# Substitutions in a minibinder designed against a bacterial methylase-associated X1 domain-containing protein

Target sequence: MKDPYNRKYRIYAFNCNNPPGGRPINEYKIVLNVGQEQGKRGNFDYSDGCFPIVIGYVKQHDVFVLWDSTKHKDFGFNKNMQVKSETILRALASPTSLQKRRTWNGEETIIAARSEYLIDALNKRISLLHDEMVGE

Starting binder, 74 residues: MLSLEVRLAAALSGVDDPVEVEKRFNDDDHREEVTFTLADGSRRVARFRRLEDDGVRFDAELTLSGDRATVVLR

Co-folded model of the target and the binder:
């Protein structure tokens, strides 16, 4: 008999594109906005017991990208969030593809997965959050 | 070609190819509702708030059991 882990999530999702003529050359990005007015700082909404998850969708490859919401706070209007093209392409050959980057608030792990593995990517996101909590 | 919100909701629901997709705006809570009709005739509903740059926000409940998950769109 398994104990289900039940949690509410607040999903912020955006199209994830490789900008034409843009820099950096090997990156895809979303433009994060959380519904704040232009000119105001943004924060994820944790109300109602919901945990924020930031997802990008790469239409060309049918790949979802998951950032770590705990590494982003008090951000400007229309924040760019990047992922390497390599991370997306590796998701075509494996259930999940990971990219690590350094932030001022620690290491962020970005997860990419084809749409058929989105639930696996969500499980991985949650598992990583859990590992950080118990590794204190 | 499915929009971001439809593709995401379908993927969360384990739906590859809905037979019919209906959208309506709910004036009471200012959310866009997307109804999927599946091949077996069953229906699923997801509610979205529109964000800038065609982004969306919605709530989902995820129940994890071992290495599997069940998702309920809210």
């Amino acid at each position: 008999m398994k104990d289900p882990y039940n949690r509410k999530y607040r999903i912020y999702a955006f199209n994830c594109n490789n900008p034409p003529g843009g820099r950096p050359i090997n990156e895809y990005k979303i433009v994060l906005n959380v519904g704040q007015e232009q000119g105001k700082r943004g924060n994820f909404d944790y109300s109602d017991g919901c945990f924020p998850i930031v997802i990008g969708y790469v239409k060309q490859h049918d790949v979802f990208v998951l950032w770590d919401s705990t590494k982003h706070k008090d951000f400007g209007f229309n924040k760019n969030m990047q992922v390497k093209s390599e991370t997306i392409l590796r998701a075509l050959a494996s259930p999940t593809s990971l990219q690590k980057r350094r932030t001022w608030n620690g290491e962020e792990t970005i997860i990419a997965a084809r749409s058929e593995y989105l639930i696996d990517a969500l499980n991985k996101r949650i598992s990583l959050l859990h590992d950080e909590m118990v590794g204190e | 070609m499915l929009s971001l919100e439809v593709r995401l909701a379908a993927a969360l629901s384990g739906v590859d190819d809905p037979v019919e997709v209906e959208k309506r705006f709910n004036d009471d809570d200012h959310r866009e509702e997307v109804t999927f009709t599946l091949a077996d005739g069953s229906r699923r509903v997801a509610r979205f708030r529109r964000l800038e740059d065609d982004g969306v926000r919605f709530d989902a409940e995820l129940t994890l059991s071992g290495d599997r998950a069940t998702v309920v769109l809210r």

The site combined a target strand, Y5 to A13, with a largely hydrophobic surface beside it. Strand 4 of the binder ran antiparallel to that strand, with binder V56, F58, A60, L62 and L64 making backbone hydrogen bonds to target A13, I11, Y9, R7 and Y5, respectively. Helix 1 of the binder lay against target F14, Y57, F64 and L118.

All structures and binding effects described here were computed, and remain predictions without measurement. Each variant was compared with its parent, the best design up to that point.

## Helix 1 and the margins of the site

M1W with E61S was predicted to be tolerated. At the binder's N terminus, M1 had rested against target K59, whereas tryptophan found no stable partner. On strand 4, the short serine only grazed target R7 and K8, where glutamate had lain along K8. Neither original contact appeared essential, and the starting design remained the parent.

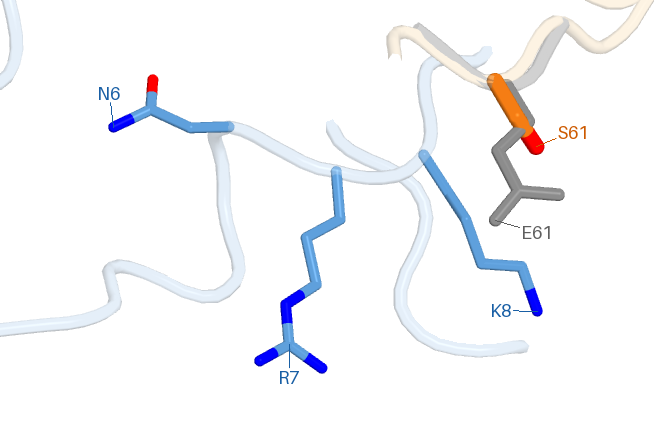
E61S near target N6, R7 and K8, with the old side chain in gray, the new one in orange and target residues in blue. Dashes in these pictures mark polar contacts in a single prediction; the text follows the consensus of the predictions, so the two can differ.

A11P with L51M gave a much poorer predicted binder. In the parent, binder A11 on helix 1 met target F64 and L118, and the loop residue L51 met target F14. The variant could not be placed reliably, so its contacts are unknown. Proline disrupts helical hydrogen bonding and is a plausible cause, although the methionine may have contributed.

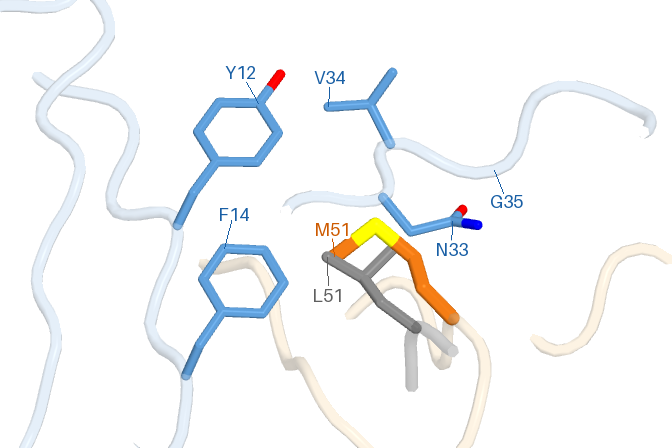
L51M with target Y12, F14, N33, V34 and G35.

The pair R7E and A69G was tolerated in the prediction. Binder R7, on helix 1, had formed a salt bridge with target D62 and a hydrogen bond to S115. Glutamate lost both and brought a like charge near D62, but stayed against target Y57, suggesting that the polar links were dispensable. On strand 5, glycine gave up alanine's faint contact with target I119 and N123. The parent was retained.

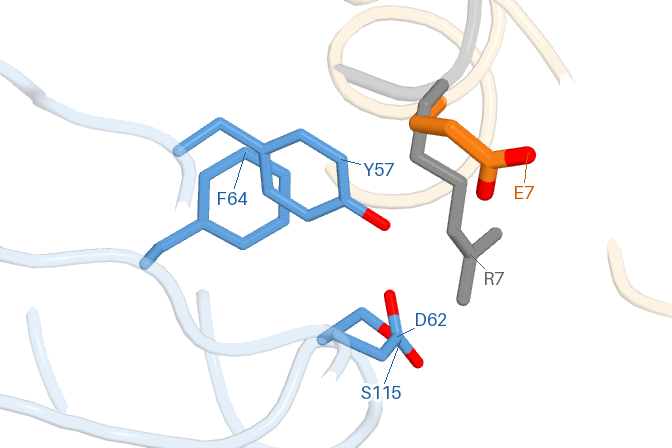
R7E with target Y57, D62, F64 and S115.

## The paired strand and its helical neighbor

L64H, toward the end of strand 4, left predicted binding essentially unchanged. Like leucine, histidine paired with the backbone of target Y5 and lay against that residue. It added a hydrogen bond to Y5, and the backbone of binder G66 gained one to target D3. These polar additions brought no evident benefit, and the substitution was not kept.

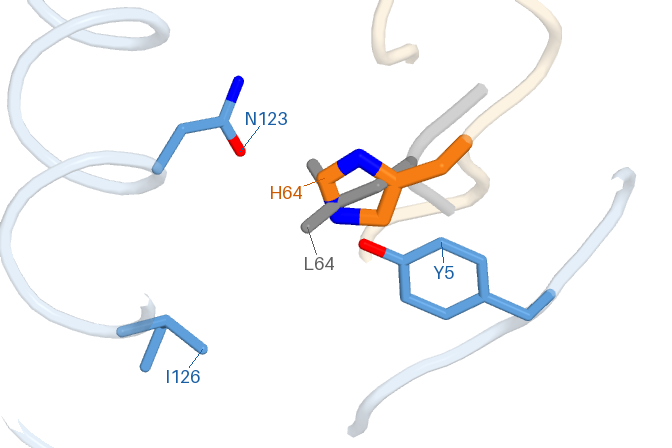
L64H with target Y5, N123 and I126.

L12M was also predicted to be tolerated. On helix 1, the longer, more flexible methionine preserved leucine's contact with target L118 and reached I11 as well. This hydrophobic surface seemed to accept either side chain, and leucine stayed.

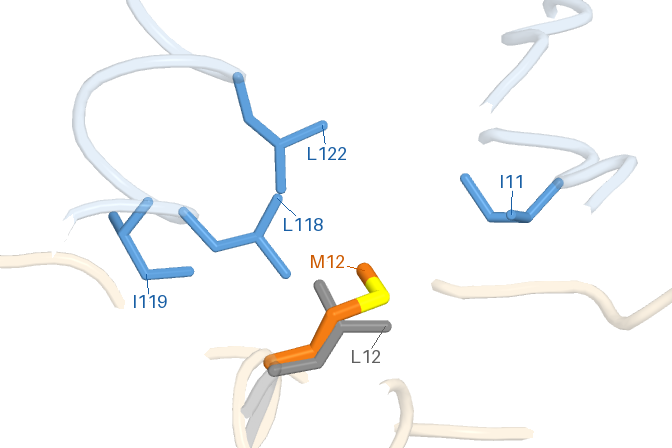
L12M with target I11, L118, I119 and L122.

V56P, at the start of strand 4, was predicted to be damaging. Proline retained a backbone hydrogen bond with target A13 and pressed against that residue, but binder L51 lost its contact with target F14. The rigid ring may have altered the path of the preceding loop.

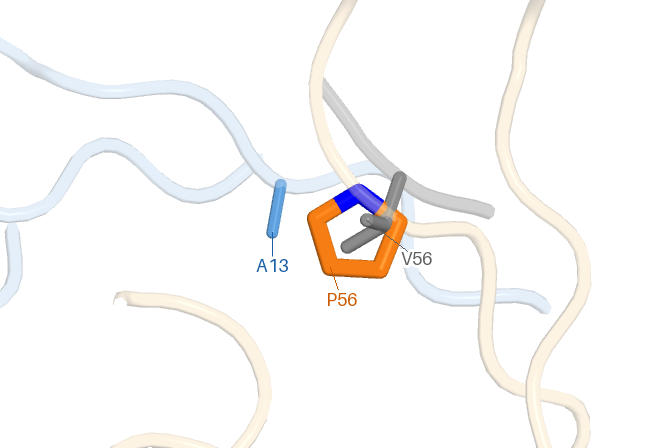
V56P with target A13.

Combining D59M and L64G on strand 4 made little predicted difference. Methionine exchanged the salt bridge between binder D59 and target R10 for contact with C50. Glycine kept the backbone pairing with target Y5 but had no side chain to lay against it, while binder L62 gained contact with target I119. Gains may have offset losses, and the parent stood.

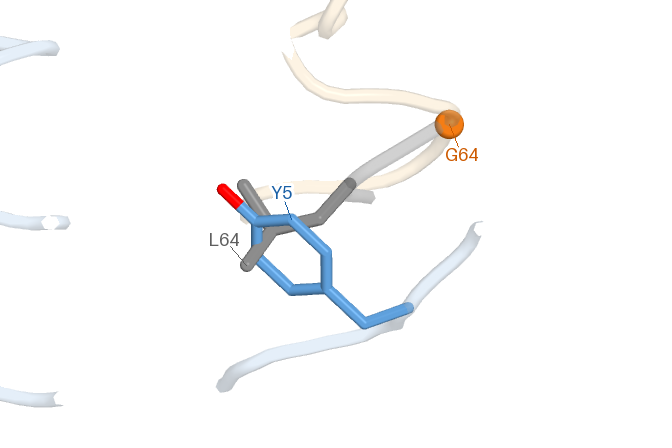
L64G with target Y5, the old binder superimposed on the new pose.

L4V with R7N, both on helix 1, produced a poorer predicted binder. Valine retained leucine's contacts with target A13, F14, N15 and Y57 and added a backbone hydrogen bond to N15. Asparagine stayed against target Y57 and hydrogen-bonded to it, but lost arginine's links to D62 and S115. Because R7E had lost the same links without evident cost, the contacts did not explain the decline. Both new residues favor helices less than the originals, which may have mattered.

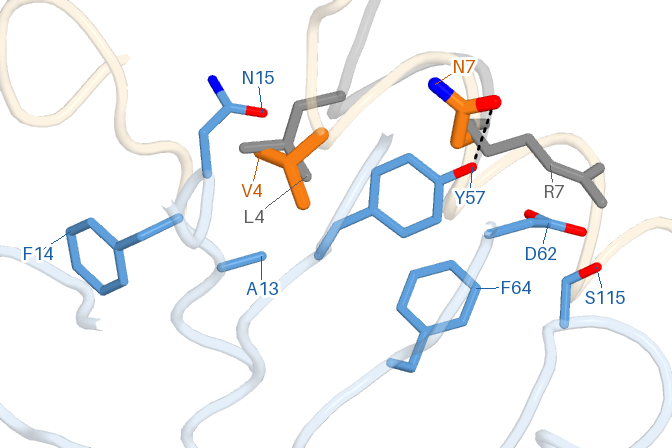
L4V and R7N with target A13, F14, N15, Y57, D62, F64 and S115.

## Side chains along strand 4

The prediction for A60Y, in the middle of strand 4, was neutral. Tyrosine kept alanine's backbone pairing with target Y9 and added side-chain contact with Y9, I11 and L122, while binder D59 settled against target R10. There was evidently room for a ring, but filling it gave no clear advantage, and alanine was retained.

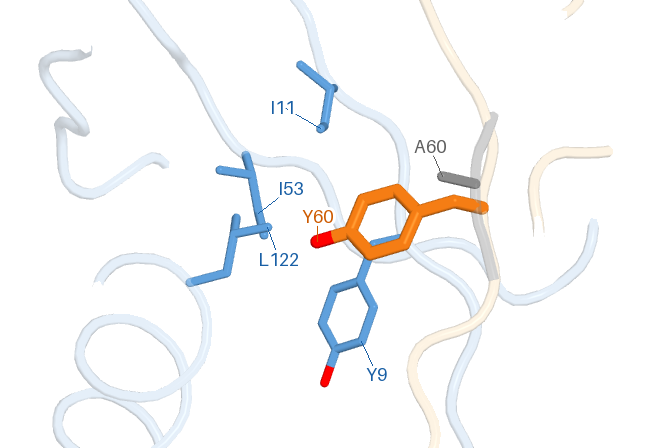
A60Y with target Y9, I11, I53 and L122.

V56D was damaging to predicted binding. Aspartate lost the backbone hydrogen bond to target A13 and only brushed A13, F14 and N15. A new contact between binder A11 and target S115 did not compensate. Aspartate and proline are both poor strand formers, so the two results at this position suggested that valine helped hold the start of the strand in shape.

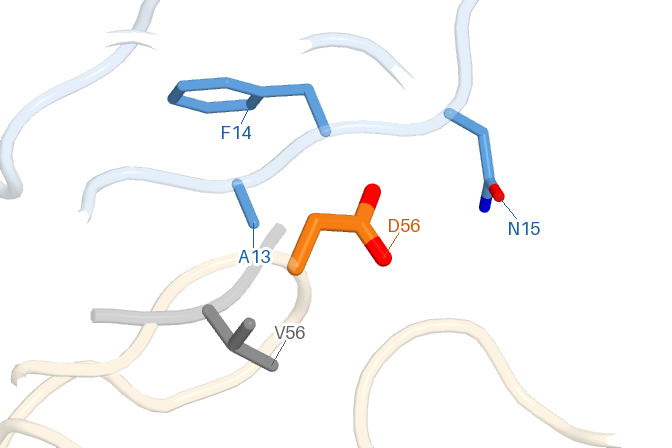
V56D with target A13, F14 and N15.

D59F with E61W was likewise predicted to be damaging. Phenylalanine lay against target R10 and C50 in place of the salt bridge, and tryptophan extended the K8 contact to target N6. Binder L51 gained target V34, while binder L4 lost N15. Smaller replacements had been tolerated at both positions, so bulky rings may have suited this polar face of the strand poorly, although neither was tested alone.

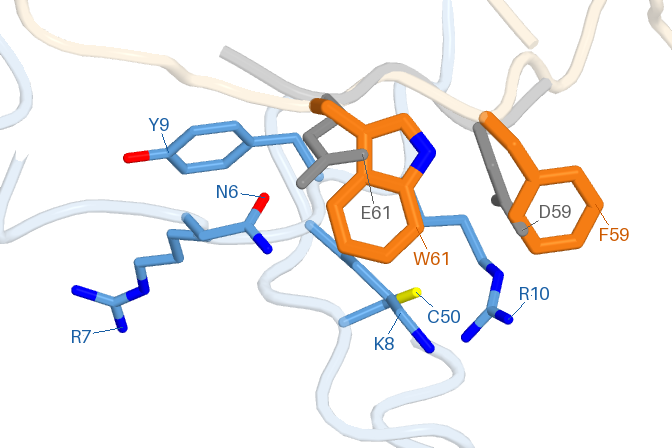
D59F and E61W with target N6, R7, K8, Y9, R10 and C50.

L64F was predicted to be advantageous and became the new parent. Phenylalanine kept leucine's side-chain contact with target Y5 and extended to N123 and I126. Its backbone hydrogen-bonded to target N6 instead of pairing with Y5, and binder M1 lost target K59. Since histidine and glycine had been tolerated here, the gain probably came from a large nonpolar ring reaching the target helix beyond Y5.

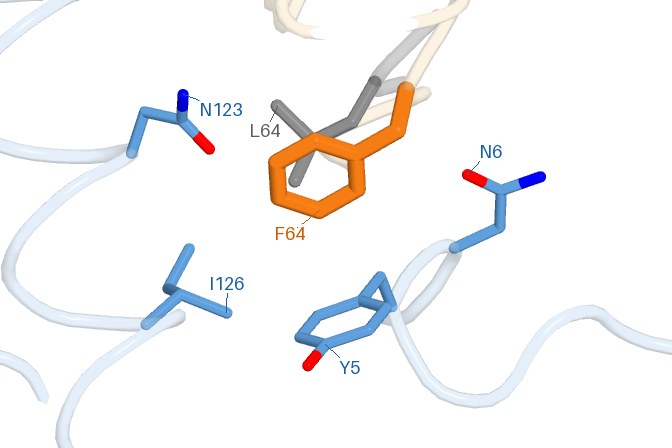
L64F with target Y5, N6, N123 and I126.

## The hydrophobic surface and the flanking loop

Relative to this parent, A60E with A69Y was a poorer predicted binder. Tyrosine on strand 5 made firmer contact with target I119 than alanine had, but glutamate lost the backbone pairing with target Y9. The disturbance spread along strand 4: binder D59 lost its salt bridge, L62 left target R7 and Y9, and E61 lay against target C50, near the like-charged D48. Binder M1 regained target K59. A charge directed at the hydrophobic patch that Y60 had occupied was a likely cause, though crowding by Y69 could not be excluded.

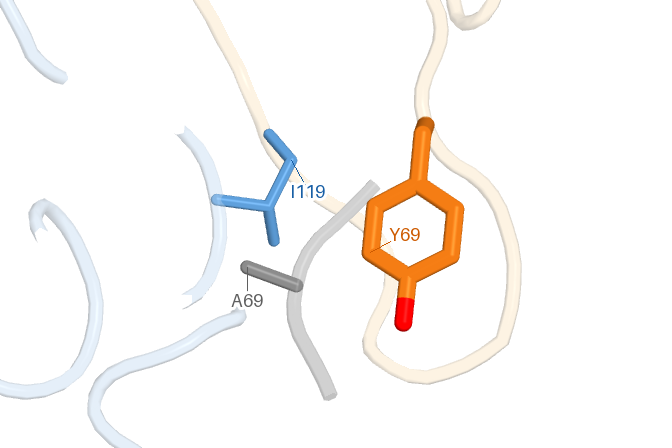
A69Y with target I119, the old binder superimposed on the new pose.

E33V with L62I was predicted to be tolerated and was not carried forward. Position 33, on strand 2, had no persistent target contact with either side chain. Isoleucine preserved leucine's backbone pairing with target R7 and its contact with Y9, as expected of a conservative exchange. Binder F58, F64 and A69 gained contact with target I11, L122 and I119, respectively, while binder L12 lost I11 and R74 moved away from the like-charged target K8.

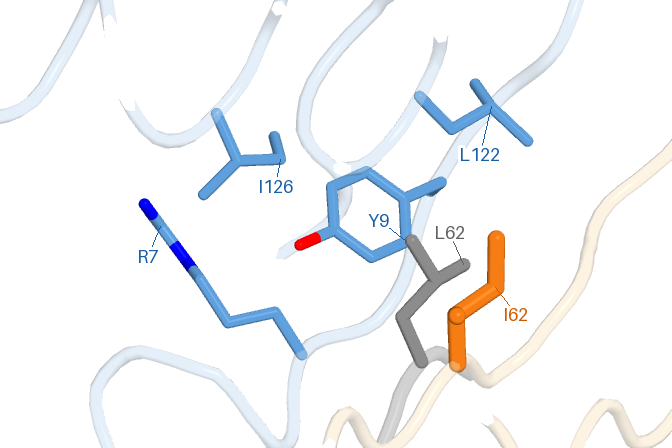
L62I with target R7, Y9, L122 and I126.

L12I with D59W was predicted to be severely damaging. Isoleucine kept target L118 but lost I11, which binder L12 touched in this parent. Tryptophan gave up the salt bridge and made only glancing contact with target Y9, R10 and C50. This fitted the idea that large rings suit position 59 poorly, but placing a β-branched residue in helix 1 could also have been costly.

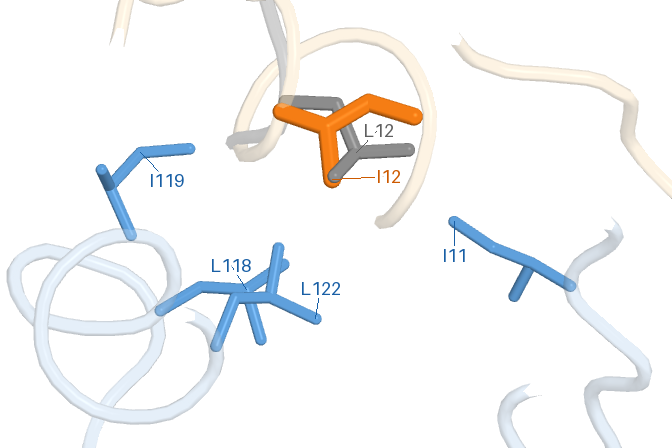
L12I with target I11, L118, I119 and L122.

L51R with E52V, in the loop before strand 4, yielded a far poorer predicted binder. Arginine lost leucine's contact with target F14, and valine lost glutamate's marginal contact with N33. Binder F58 gained target I11 as binder L12 lost it. Removing a hydrophobic partner from F14 may have been important, but L51 was never changed alone.

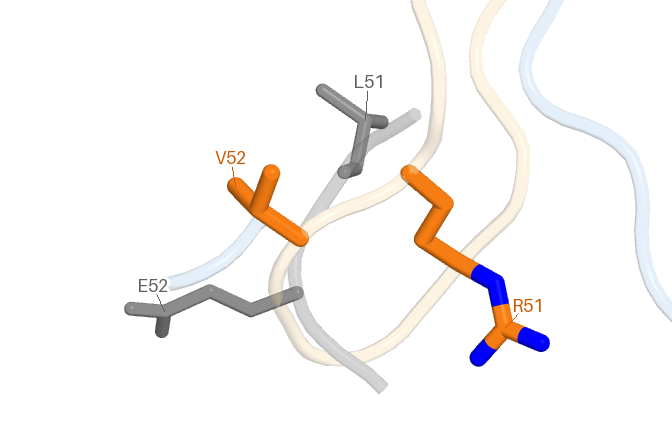
L51R and E52V, with the old binder superimposed on the new pose and no target residue near enough to be drawn.

## Helix 1 and the binder's sheet

R7Y with F58A gave a better predicted binder, which replaced the parent. Tyrosine gave up arginine's links to target D62 and S115 and lay against Y57 and K59, whose ring and long aliphatic chain can both accommodate an aromatic neighbor. Alanine maintained the strand 4 pairing with target I11. Binder A11 gained target S115, L62 gained I119 and E61 hydrogen-bonded to N6, while L4 lost N15 and L12 lost I11. The smaller residue at 58 may have let the binder settle differently, but the benefit could not be assigned to either substitution.

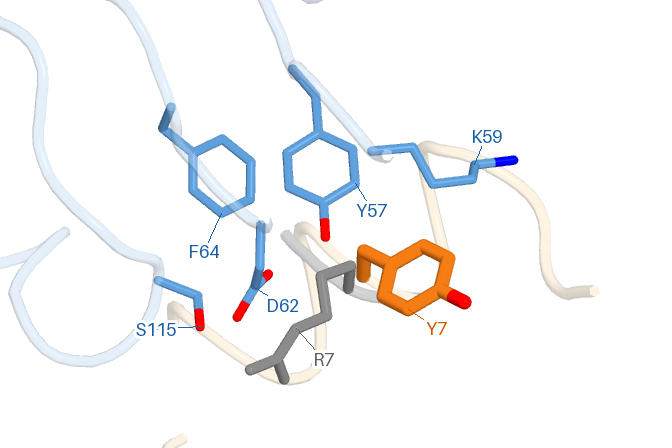
R7Y with target Y57, K59, D62, F64 and S115.

S13F with A69V was predicted to be advantageous, and both were kept. Position 13, on helix 1, had no lasting target contact as serine or phenylalanine, so any effect there was presumably indirect. Valine, which favors strands, turned alanine's slight contact with target I119 into firm packing. Tyrosine had also reached I119 in a poorer variant, so that contact did not guarantee a gain, and valine's share remained uncertain.

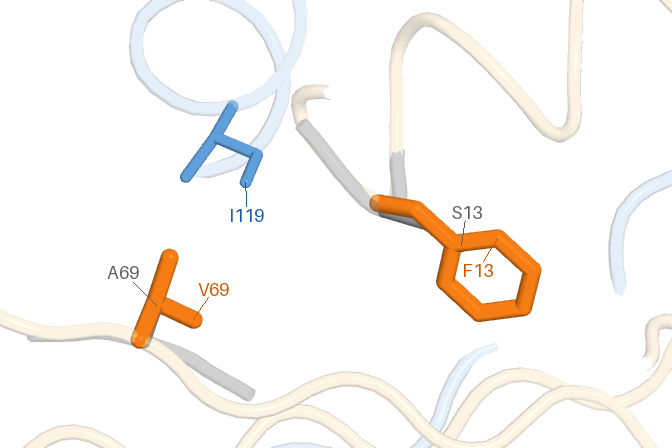
A69V and S13F, shown with target I119.

## The resulting interface

The best design carried R7Y, S13F, F58A, L64F and A69V. It was a far better predicted binder than the starting design, and its interface was modelled with confidence.

Final sequence: MLSLEVYLAAALFGVDDPVEVEKRFNDDDHREEVTFTLADGSRRVARFRRLEDDGVRADAELTFSGDRVTVVLR

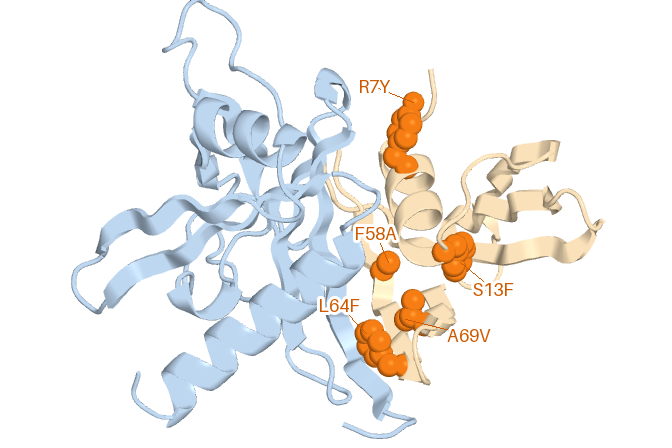
The whole final complex, with the target in pale blue, the binder in pale orange and side chains that differ from the start as orange spheres.

The predictions favored an intact binder strand from position 56 to 64, paired with target A13 through Y5, a pairing that spanned this full length in the final model. They favored valine at 56, an uncharged residue at 60 and an aliphatic one at 62. The clearest single gain was phenylalanine at 64, which finally lay against target Y5, I119 and N123. On the strand's polar face, binder R57 and D59 formed salt bridges with target D45 and R10, although the latter could be replaced.

Beside the strand, the preferred designs covered target F14, Y57, F64 and L118 with binder L4, L8, A11, L12 and L51. Tyrosine at 7 with alanine at 58, and valine at 69 with phenylalanine at 13, were favored as pairs. The predictions argued directly against proline or aspartate at 56. From paired substitutions, and so less certainly, they also argued against proline within helix 1, β-branched residues at 4 or 12, large aromatics at 59, a charge at 60 and loss of the leucine at 51.